Interviewer: The target is a DUF503 domain-containing protein from Eubacteriales.

Its sequence is: MCTVGFITIHIPYAQSLKEKRRVVKSVIARTIGKFSVSCIEADYCDLWQKAMIGIGYVSSDQGQADKIENRIRAFYEEFGEFEILDMSFEKFTV

The starting nanobody, numbered sequentially along the chain, is: QVQLQESGGGLVQAGGSLRLSCAASGSIDSDAIMGWYRQAPGKQREFVAISLTRSTGYAGSVKGRFTISRDNAKNTVYLQMNSLEPEDTAVYYCNVIDDDGEYWGQGTQVTVSA

Folding the sequences together gives this model.
């Protein structure tokens, strides 16, 4: 089973594309360091204060996929340096 | 390779103040992002304060009480902590983000007694 998630964040302190990219790189590194997932900047790459974080992972069943999703949601909701605009996750059997 | 060393932690009574320092060894960008995070026992590391080139941000729980500042000539970031509360008790970590990546210090303990 594959799960793909998208988390849209607002980084109100960023005043350049370089500053945004540094924050996003850190968010991605922390995500990969905490979870066994693939993680990238998926959209809004040219915006100073907005980014979409793309996350992908495999699991043995939907129960495991949901547990991992819940841990990821909690992890992102506890970040203080940005605002969460949206989170969506979809699951696929391949 | 950048190494970060925090100092200034200690034991203080509620209502007191502490000033944390974090010195970077090695070369960091003058426009690097520098920040402070903290971790209480059994909890996730949480954001405290961030310094970009022209702006600063604070966690809601410390806003108005804590002030981040930096001295680029000394490669040092500071956290002035006023009106400390027992809930501020944690290990405080320095963080630097530049083009090469993200760096963390070893942490300095802050303990606020009632």
């Amino acid at each position: 089973m594959c799960t793909v998630g998208f988390i849209t964040i607002h980084i109100p302190y960023a005043q350049s594309l370089k500053e945004k990219r540094r924050v996003v790189k850190s968010v991605i590194a922390r995500t990969i360091g905490k979870f066994s997932v693939s993680c990238i900047e998926a959209d809004y790459c040219d915006l100073w204060q907005k980014a979409m974080i793309g996350i992908g992972y495999v699991s043995s069943d939907q129960g495991q996929a949901d547990k991992i999703e819940n841990r990821i949601r909690a992890f992102y909701e506890e970040f203080g340096e940005f605002e969460i605009l949206d989170m969506s996750f979809e699951k696929f059997t391949v | 390779q950048v190494q970060l060393q925090e100092s200034g932690g200690g034991l203080v009574q509620a209502g007191g103040s502490l000033r944390l320092s974090c010195a970077a060894s090695g070369s960091i960008d003058s426009d690097a992002i520098m920040g402070w995070y903290r971790q209480a026992p059994g909890k996730q590391r949480e954001f405290v304060a961030i310094s970009l080139t022209r702006s600063t941000g604070y966690a809601g729980s410390v806003k108005g009480r804590f002030t981040i500042s930096r001295d680029n000539a000394k490669n040092t970031v500071y956290l002035q902590m006023n009106s400390l509360e027992p809930e501020d008790t944690a290990v405080y970590y320095c963080n630097v983000i530049d083009d090469d990546g993200e760096y963390w210090g070893q942490g300095t303990q802050v303990t606020v007694s009632a």

Designer: None of these binders has been made or assayed, so every structure and binding effect here is a prediction.

Interviewer: The first step is Asp31→Leu/Ile97→Ala, in the binder's CDR1 and CDR3. What happens?

Designer: The pair is predicted to weaken binding. In the starting design, Asp31 forms salt bridges with the target's Lys18 and Arg22, and Ile97 rests against that arginine. The variant loses a charge and some bulk, but it has no reliable modelled pose, and I can't apportion the blame.

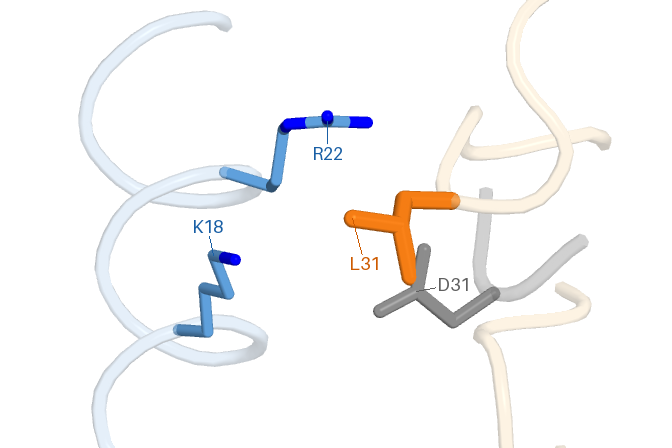
Asp31→Leu beside the target's Lys18 and Arg22, with the old side chain gray, the new one orange and target residues blue. Here and below, any dashes link polar atoms that lie close in one sampled model; a bond that most other predictions lack is treated as absent in the text.

Interviewer: What about Ile50→His, in CDR2?

Designer: Predicted binding weakens. Ile50 lies against Tyr13 in a target loop, and histidine puts a polar ring in place of that hydrophobic contact. The resulting pose is too uncertain to explain the loss.

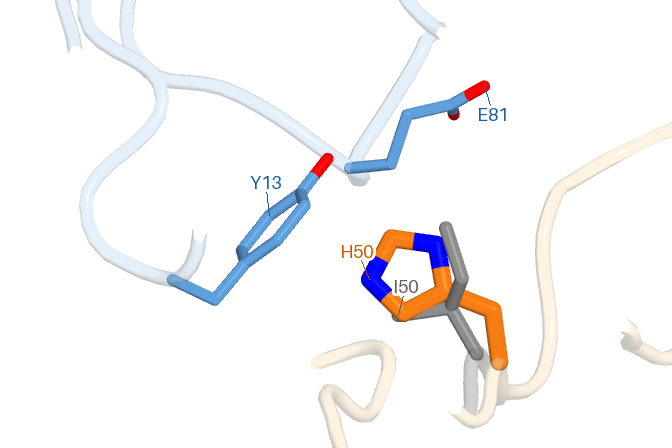
Ile50→His near the target's Tyr13 and Glu81.

Interviewer: And Asp31→Ser?

Designer: This is also expected to weaken binding. The model settles on no dependable pose, but serine cannot form salt bridges with the target's Lys18 and Arg22, which is a plausible cause.

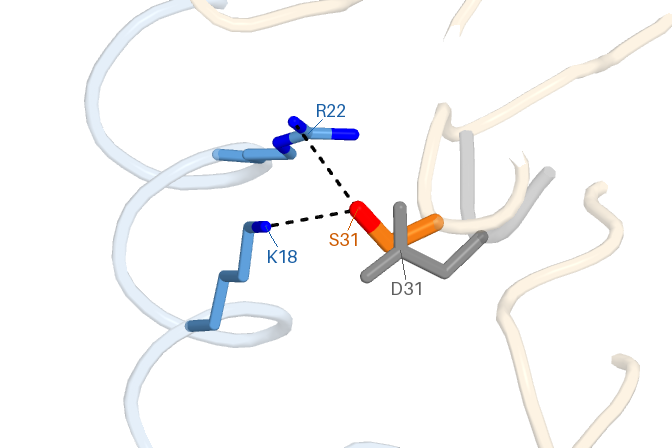
Asp31→Ser with the target's Lys18 and Arg22.

Interviewer: What does Ile97→Phe do?

Designer: It is predicted to strengthen binding greatly, and this design becomes the reference. Where isoleucine meets the target's Arg22, phenylalanine lies along Lys25, Ser26 and Ala29 of the same helix. The broad ring probably covers more of that surface. Elsewhere, the binder's Ile33 and Leu52 gain contact with the target's Val23, although binder Asp99 loses its salt bridge to Lys18.

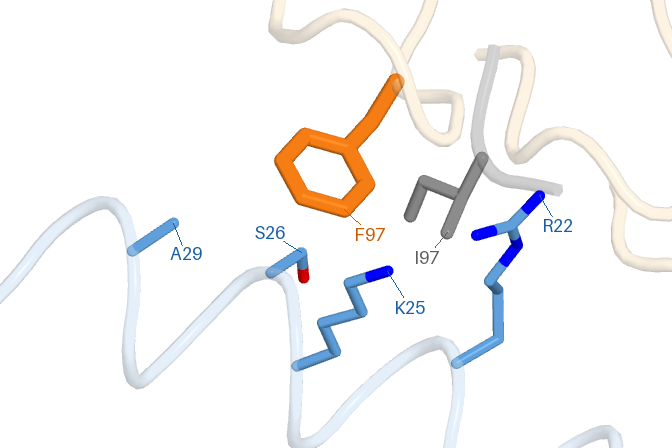
Ile97→Phe beside the target's Arg22, Lys25, Ser26 and Ala29.

Interviewer: With Phe97 in place, how does Ile50→His fare?

Designer: Predicted binding is essentially unchanged, so Ile50 stays. Histidine keeps the contact with the target's Tyr13, adds a hydrogen bond to it and reaches Glu81. Those gains may only offset the cost of burying a polar ring. The same substitution fares worse in the starting design, so its effect depends on the surrounding sequence.

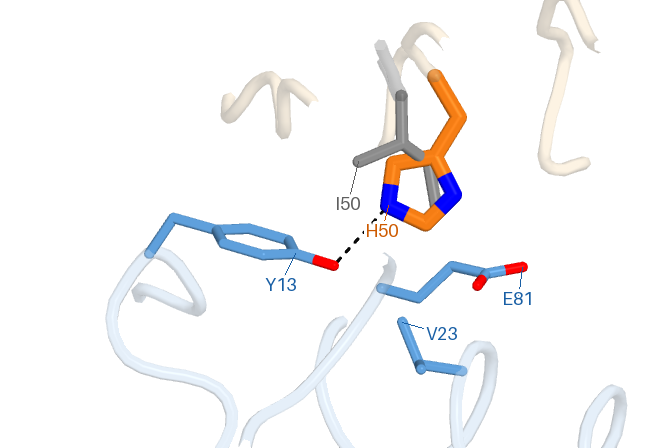
Ile50→His among the target's Tyr13, Val23 and Glu81.

Interviewer: And Ile50→Lys?

Designer: Lysine is predicted to weaken binding. It still lies against the target's Tyr13 and even forms a salt bridge with Glu81. My inference is that stripping water from a charged group here costs more than the bridge repays.

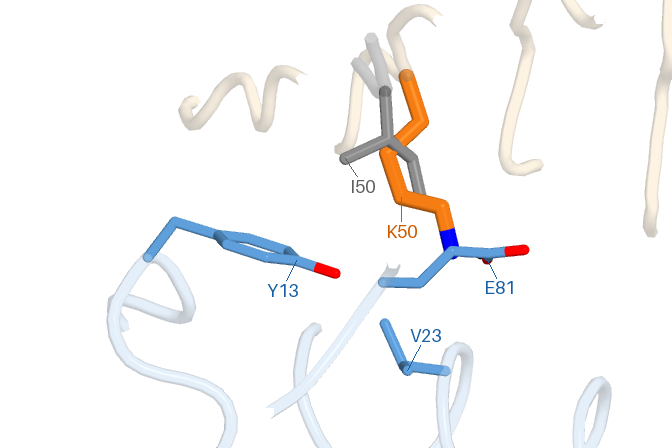
Ile50→Lys among the target's Tyr13, Val23 and Glu81.

Interviewer: Next is Ile33→Leu/Asn95→Ile, in CDR1 and CDR3.

Designer: Together they weaken binding in the model. Leu33 meets the target's Arg22 and Val23 just as isoleucine does. Asn95, however, hydrogen-bonds to the target's Arg30, which Ile95 only grazes. Losing that bond may matter, though neither substitution is seen alone.

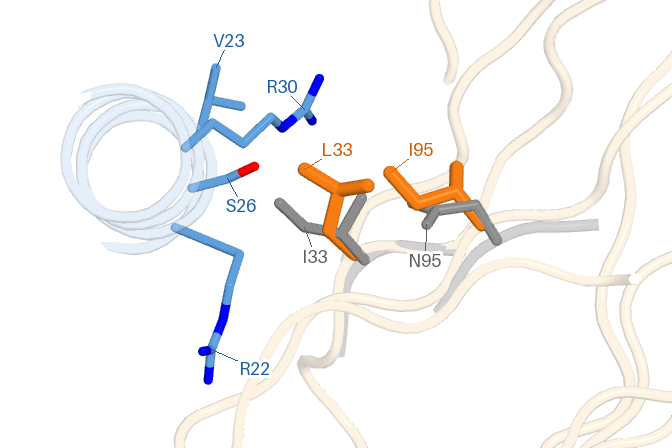
Ile33→Leu/Asn95→Ile with the target's Arg22, Val23, Ser26 and Arg30.

Interviewer: What comes of Asp31→Thr?

Designer: Weaker binding is predicted. Threonine keeps the backbone hydrogen bond to the target's Arg22 and bonds to it through its hydroxyl too, but the salt bridges to Lys18 and Arg22 are gone. A neutral hydrogen bond seems a poor replacement for a charge.

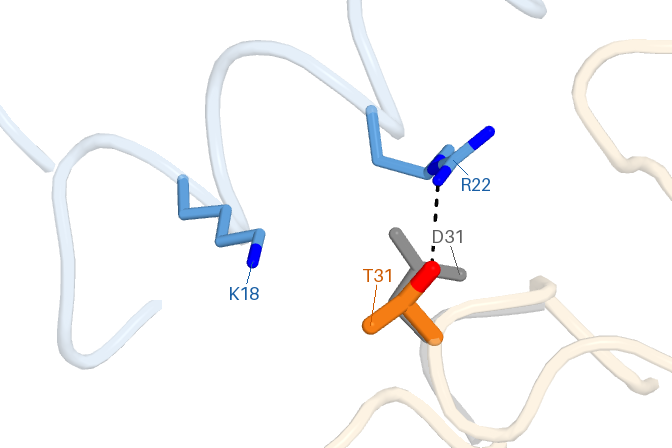
Asp31→Thr beside the target's Lys18 and Arg22.

Interviewer: How about Ser55→Asn, in CDR2?

Designer: That is predicted to weaken binding. Ser55 hydrogen-bonds to the target's Glu19 and to the backbone of Tyr13. Asparagine keeps the Glu19 bonds and touches Gln15, but gives up the bond to Tyr13. The longer side chain may not fit the spacing between target loop and helix.

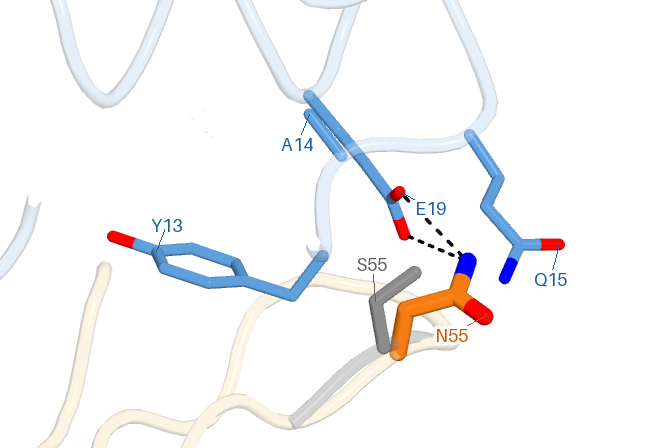
Ser55→Asn near the target's Tyr13, Ala14, Gln15 and Glu19.

Interviewer: What does the model make of Asp31→Tyr?

Designer: It predicts weaker binding. Tyrosine leans on the target's Lys18 and hydrogen-bonds to it, and the backbone bond to Arg22 survives. Even so, the salt bridges are lost, which again suggests that this position needs its negative charge.

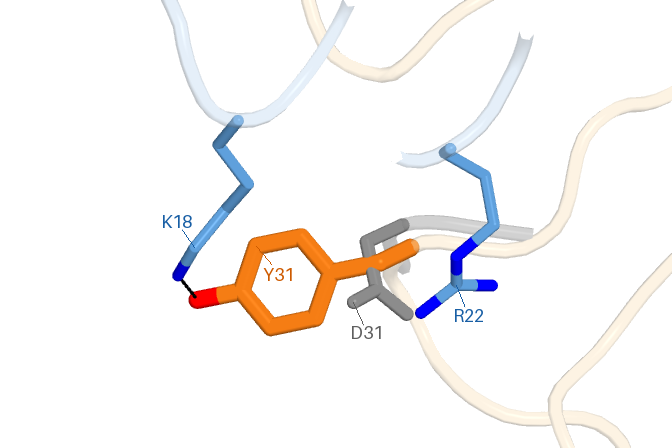
Asp31→Tyr with the target's Lys18 and Arg22.

Interviewer: And Thr53→Tyr/Arg54→Lys, neighbours in CDR2?

Designer: This step is expected to weaken binding. Tyr53 settles against the target's Glu19, which threonine only skims, but position 54 loses its backbone hydrogen bond to that glutamate. The binder's Leu52 also trades contact with the target's Tyr13 and Val23 for Arg22. The loop appears to shift, and either substitution could be responsible.

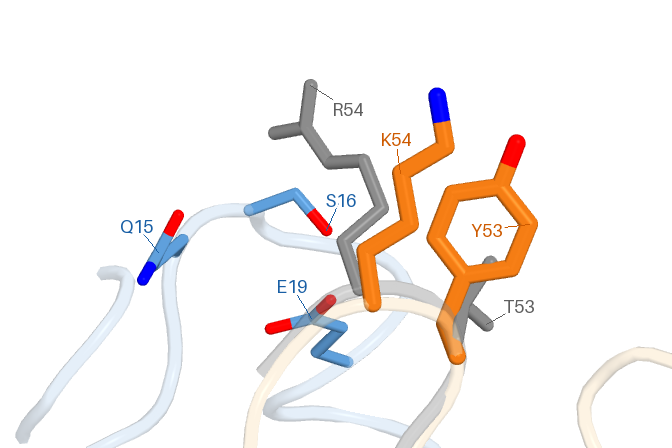
Thr53→Tyr/Arg54→Lys near the target's Gln15, Ser16 and Glu19.

Interviewer: What happens with Ser55→Asp?

Designer: Predicted binding weakens sharply. No trustworthy pose emerges, so I can only reason from the serine's contacts. Aspartate would put a negative charge beside the target's Glu19, and it lacks the hydroxyl that serine uses to donate a hydrogen bond.

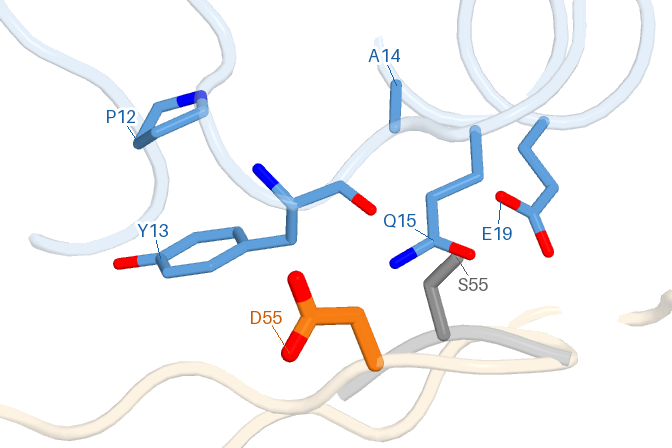
Ser55→Asp with the target's Pro12, Tyr13, Ala14, Gln15 and Glu19.

Interviewer: Take Arg54→Leu/Gly57→His, both in CDR2.

Designer: The combination is predicted to strengthen binding and becomes the reference. Leu54 keeps the backbone hydrogen bond to the target's Glu19 and adds side-chain contact with Gln15 and Glu19. Gly57 hardly reaches the target, whereas His57 sits against Tyr13 and Glu81 and hydrogen-bonds to the backbone of Gly80. The binder's Ser55 also gains a bond to Gln15, while its Asp99 loses a salt bridge to Lys25. Broader coverage of the target's loops probably helps, but the credit belongs to the pair.

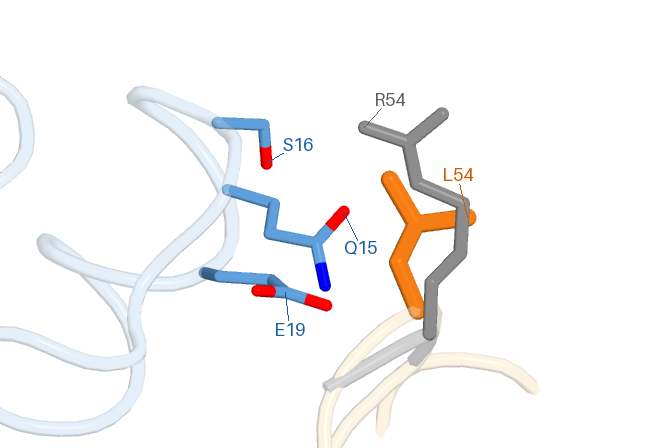
Arg54→Leu beside the target's Gln15, Ser16 and Glu19.

Interviewer: What about Ile33→Ser?

Designer: It strengthens binding in the prediction, so Ser33 joins the reference. Serine still meets the target's Arg22 but no longer reaches Val23, and the binder's Asn95 loses its hydrogen bond to Arg30. The contacts don't explain the gain. Perhaps a small polar residue simply sits more comfortably beside the arginine.

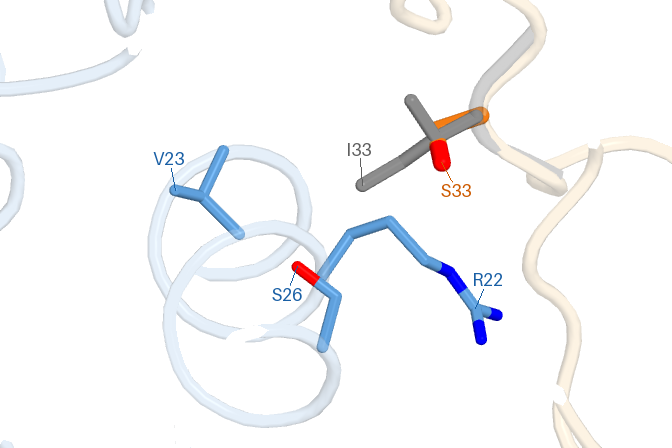
Ile33→Ser near the target's Arg22, Val23 and Ser26.

Interviewer: And Phe97→Tyr?

Designer: The added hydroxyl is predicted to weaken binding. Both rings lie against the target's Arg22, Lys25, Ser26 and Ala29, and tyrosine adds a hydrogen bond to the backbone of Lys25. The contacts alone would suggest a gain, so the cause is unclear, though partly burying the hydroxyl may be costly.

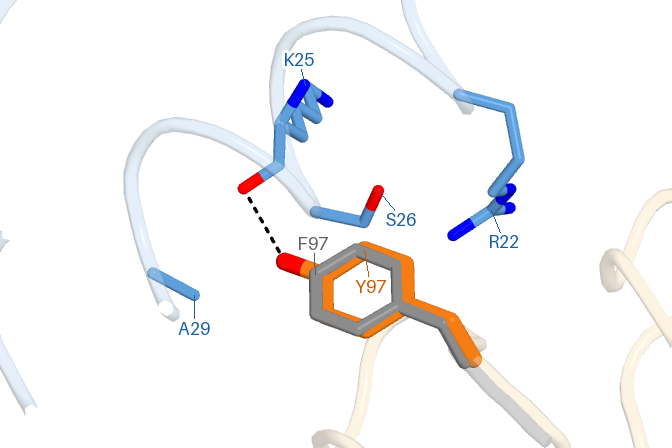
Phe97→Tyr along the target's Arg22, Lys25, Ser26 and Ala29.

Interviewer: How does Asp31→Leu do by itself, on this reference?

Designer: The model expects it to weaken binding. Only the backbone hydrogen bond to the target's Arg22 remains, without the salt bridges or the contact with Lys18. Like serine, threonine and tyrosine, leucine offers no counter-charge to this basic patch.

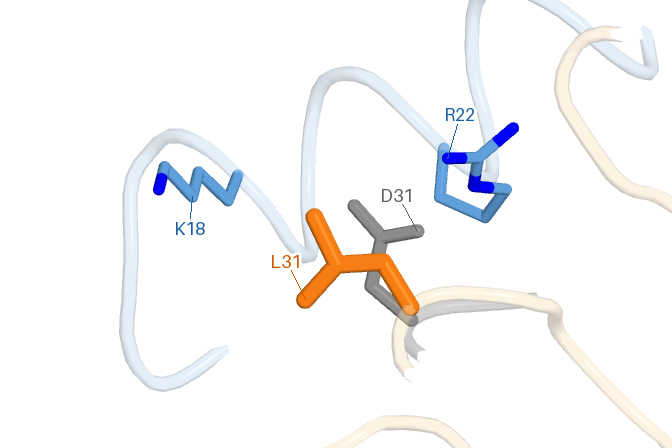
Asp31→Leu with the target's Lys18 and Arg22.

Interviewer: What is the effect of Ser55→His?

Designer: It is predicted to weaken binding severely. In the reference, Ser55 hydrogen-bonds to the target's Gln15, Glu19 and Tyr13 backbone, while the histidine variant cannot be placed reliably. Asparagine, aspartate and histidine differ in chemistry but are all larger than serine, which points to a tight space.

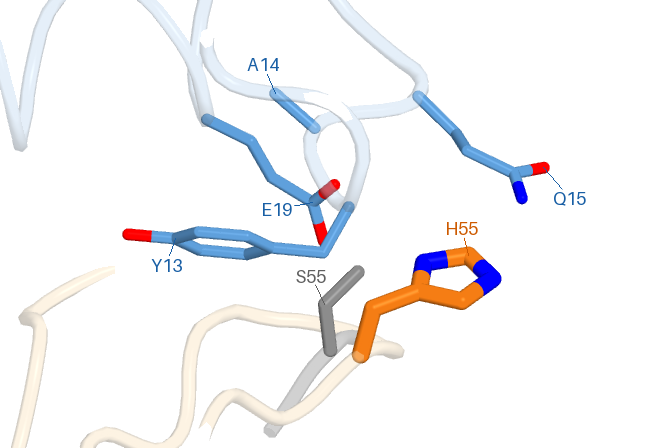
Ser55→His near the target's Tyr13, Ala14, Gln15 and Glu19.

Interviewer: And Ala32→Ile/Asp98→Tyr, in CDR1 and CDR3?

Designer: Much weaker binding is predicted. Ala32 just brushes the target's Arg22 and Asp98 makes a backbone hydrogen bond to it, but neither replacement holds a consistent contact with the target. The binder's Asp99 loses its salt bridge to Arg22 and its Phe97 slips off Ala29, despite a new bridge from binder Asp100 to Lys25. The extra bulk may rearrange these loops, though I can't separate the two substitutions.

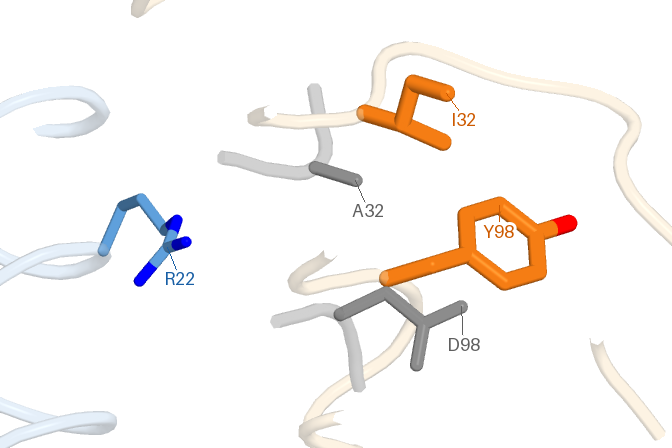
Ala32→Ile/Asp98→Tyr beside the target's Arg22.

Interviewer: Which design comes out best overall?

Designer: The one carrying Ile33→Ser/Arg54→Leu/Gly57→His/Ile97→Phe. It is predicted to bind far more strongly than the starting nanobody, and its interface is modelled with confidence.

Its sequence is: QVQLQESGGGLVQAGGSLRLSCAASGSIDSDASMGWYRQAPGKQREFVAISLTLSTHYAGSVKGRFTISRDNAKNTVYLQMNSLEPEDTAVYYCNVFDDDGEYWGQGTQVTVSA

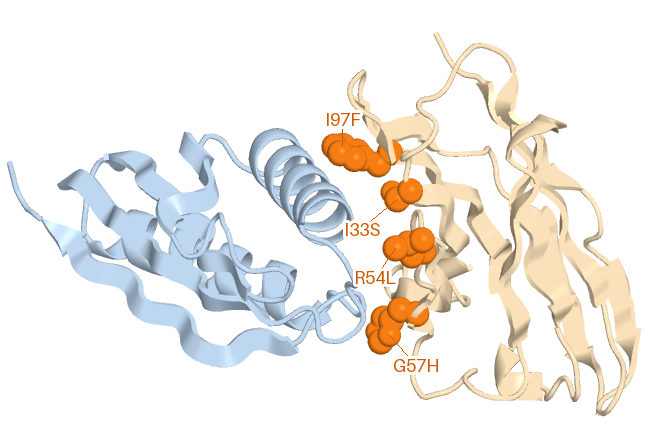
The whole final complex, with the target pale blue, the binder pale orange and the side chains that differ from the start as orange spheres.

Interviewer: So what does this target want from a binder?

Designer: On the target's helix, the predictions favor a negative charge facing Lys18 and Arg22, supplied by the binder's Asp31, with Asp99 also bridging to Arg22. They favor a plain aromatic ring at binder position 97, spanning Arg22 to Ala29, and serine over isoleucine at 33. At the target's Arg30, the binder's Tyr37 offers a hydrogen bond and Glu102 a salt bridge, although neither is varied here.

Around the target's loops and Glu19, the predictions favor a small hydroxyl side chain at binder position 55, an uncharged residue at 50 against Tyr13, and Leu54 together with His57. The binder's Leu52 and Phe47 supply further hydrophobic contact.

They disfavor removing the charge at binder position 31, enlarging 55 or making it acidic, placing lysine at 50, adding a hydroxyl to the ring at 97, and adding bulk at 32 and 98 together. A new hydrogen bond or salt bridge does not by itself improve predicted binding; the side chain also has to suit its surroundings.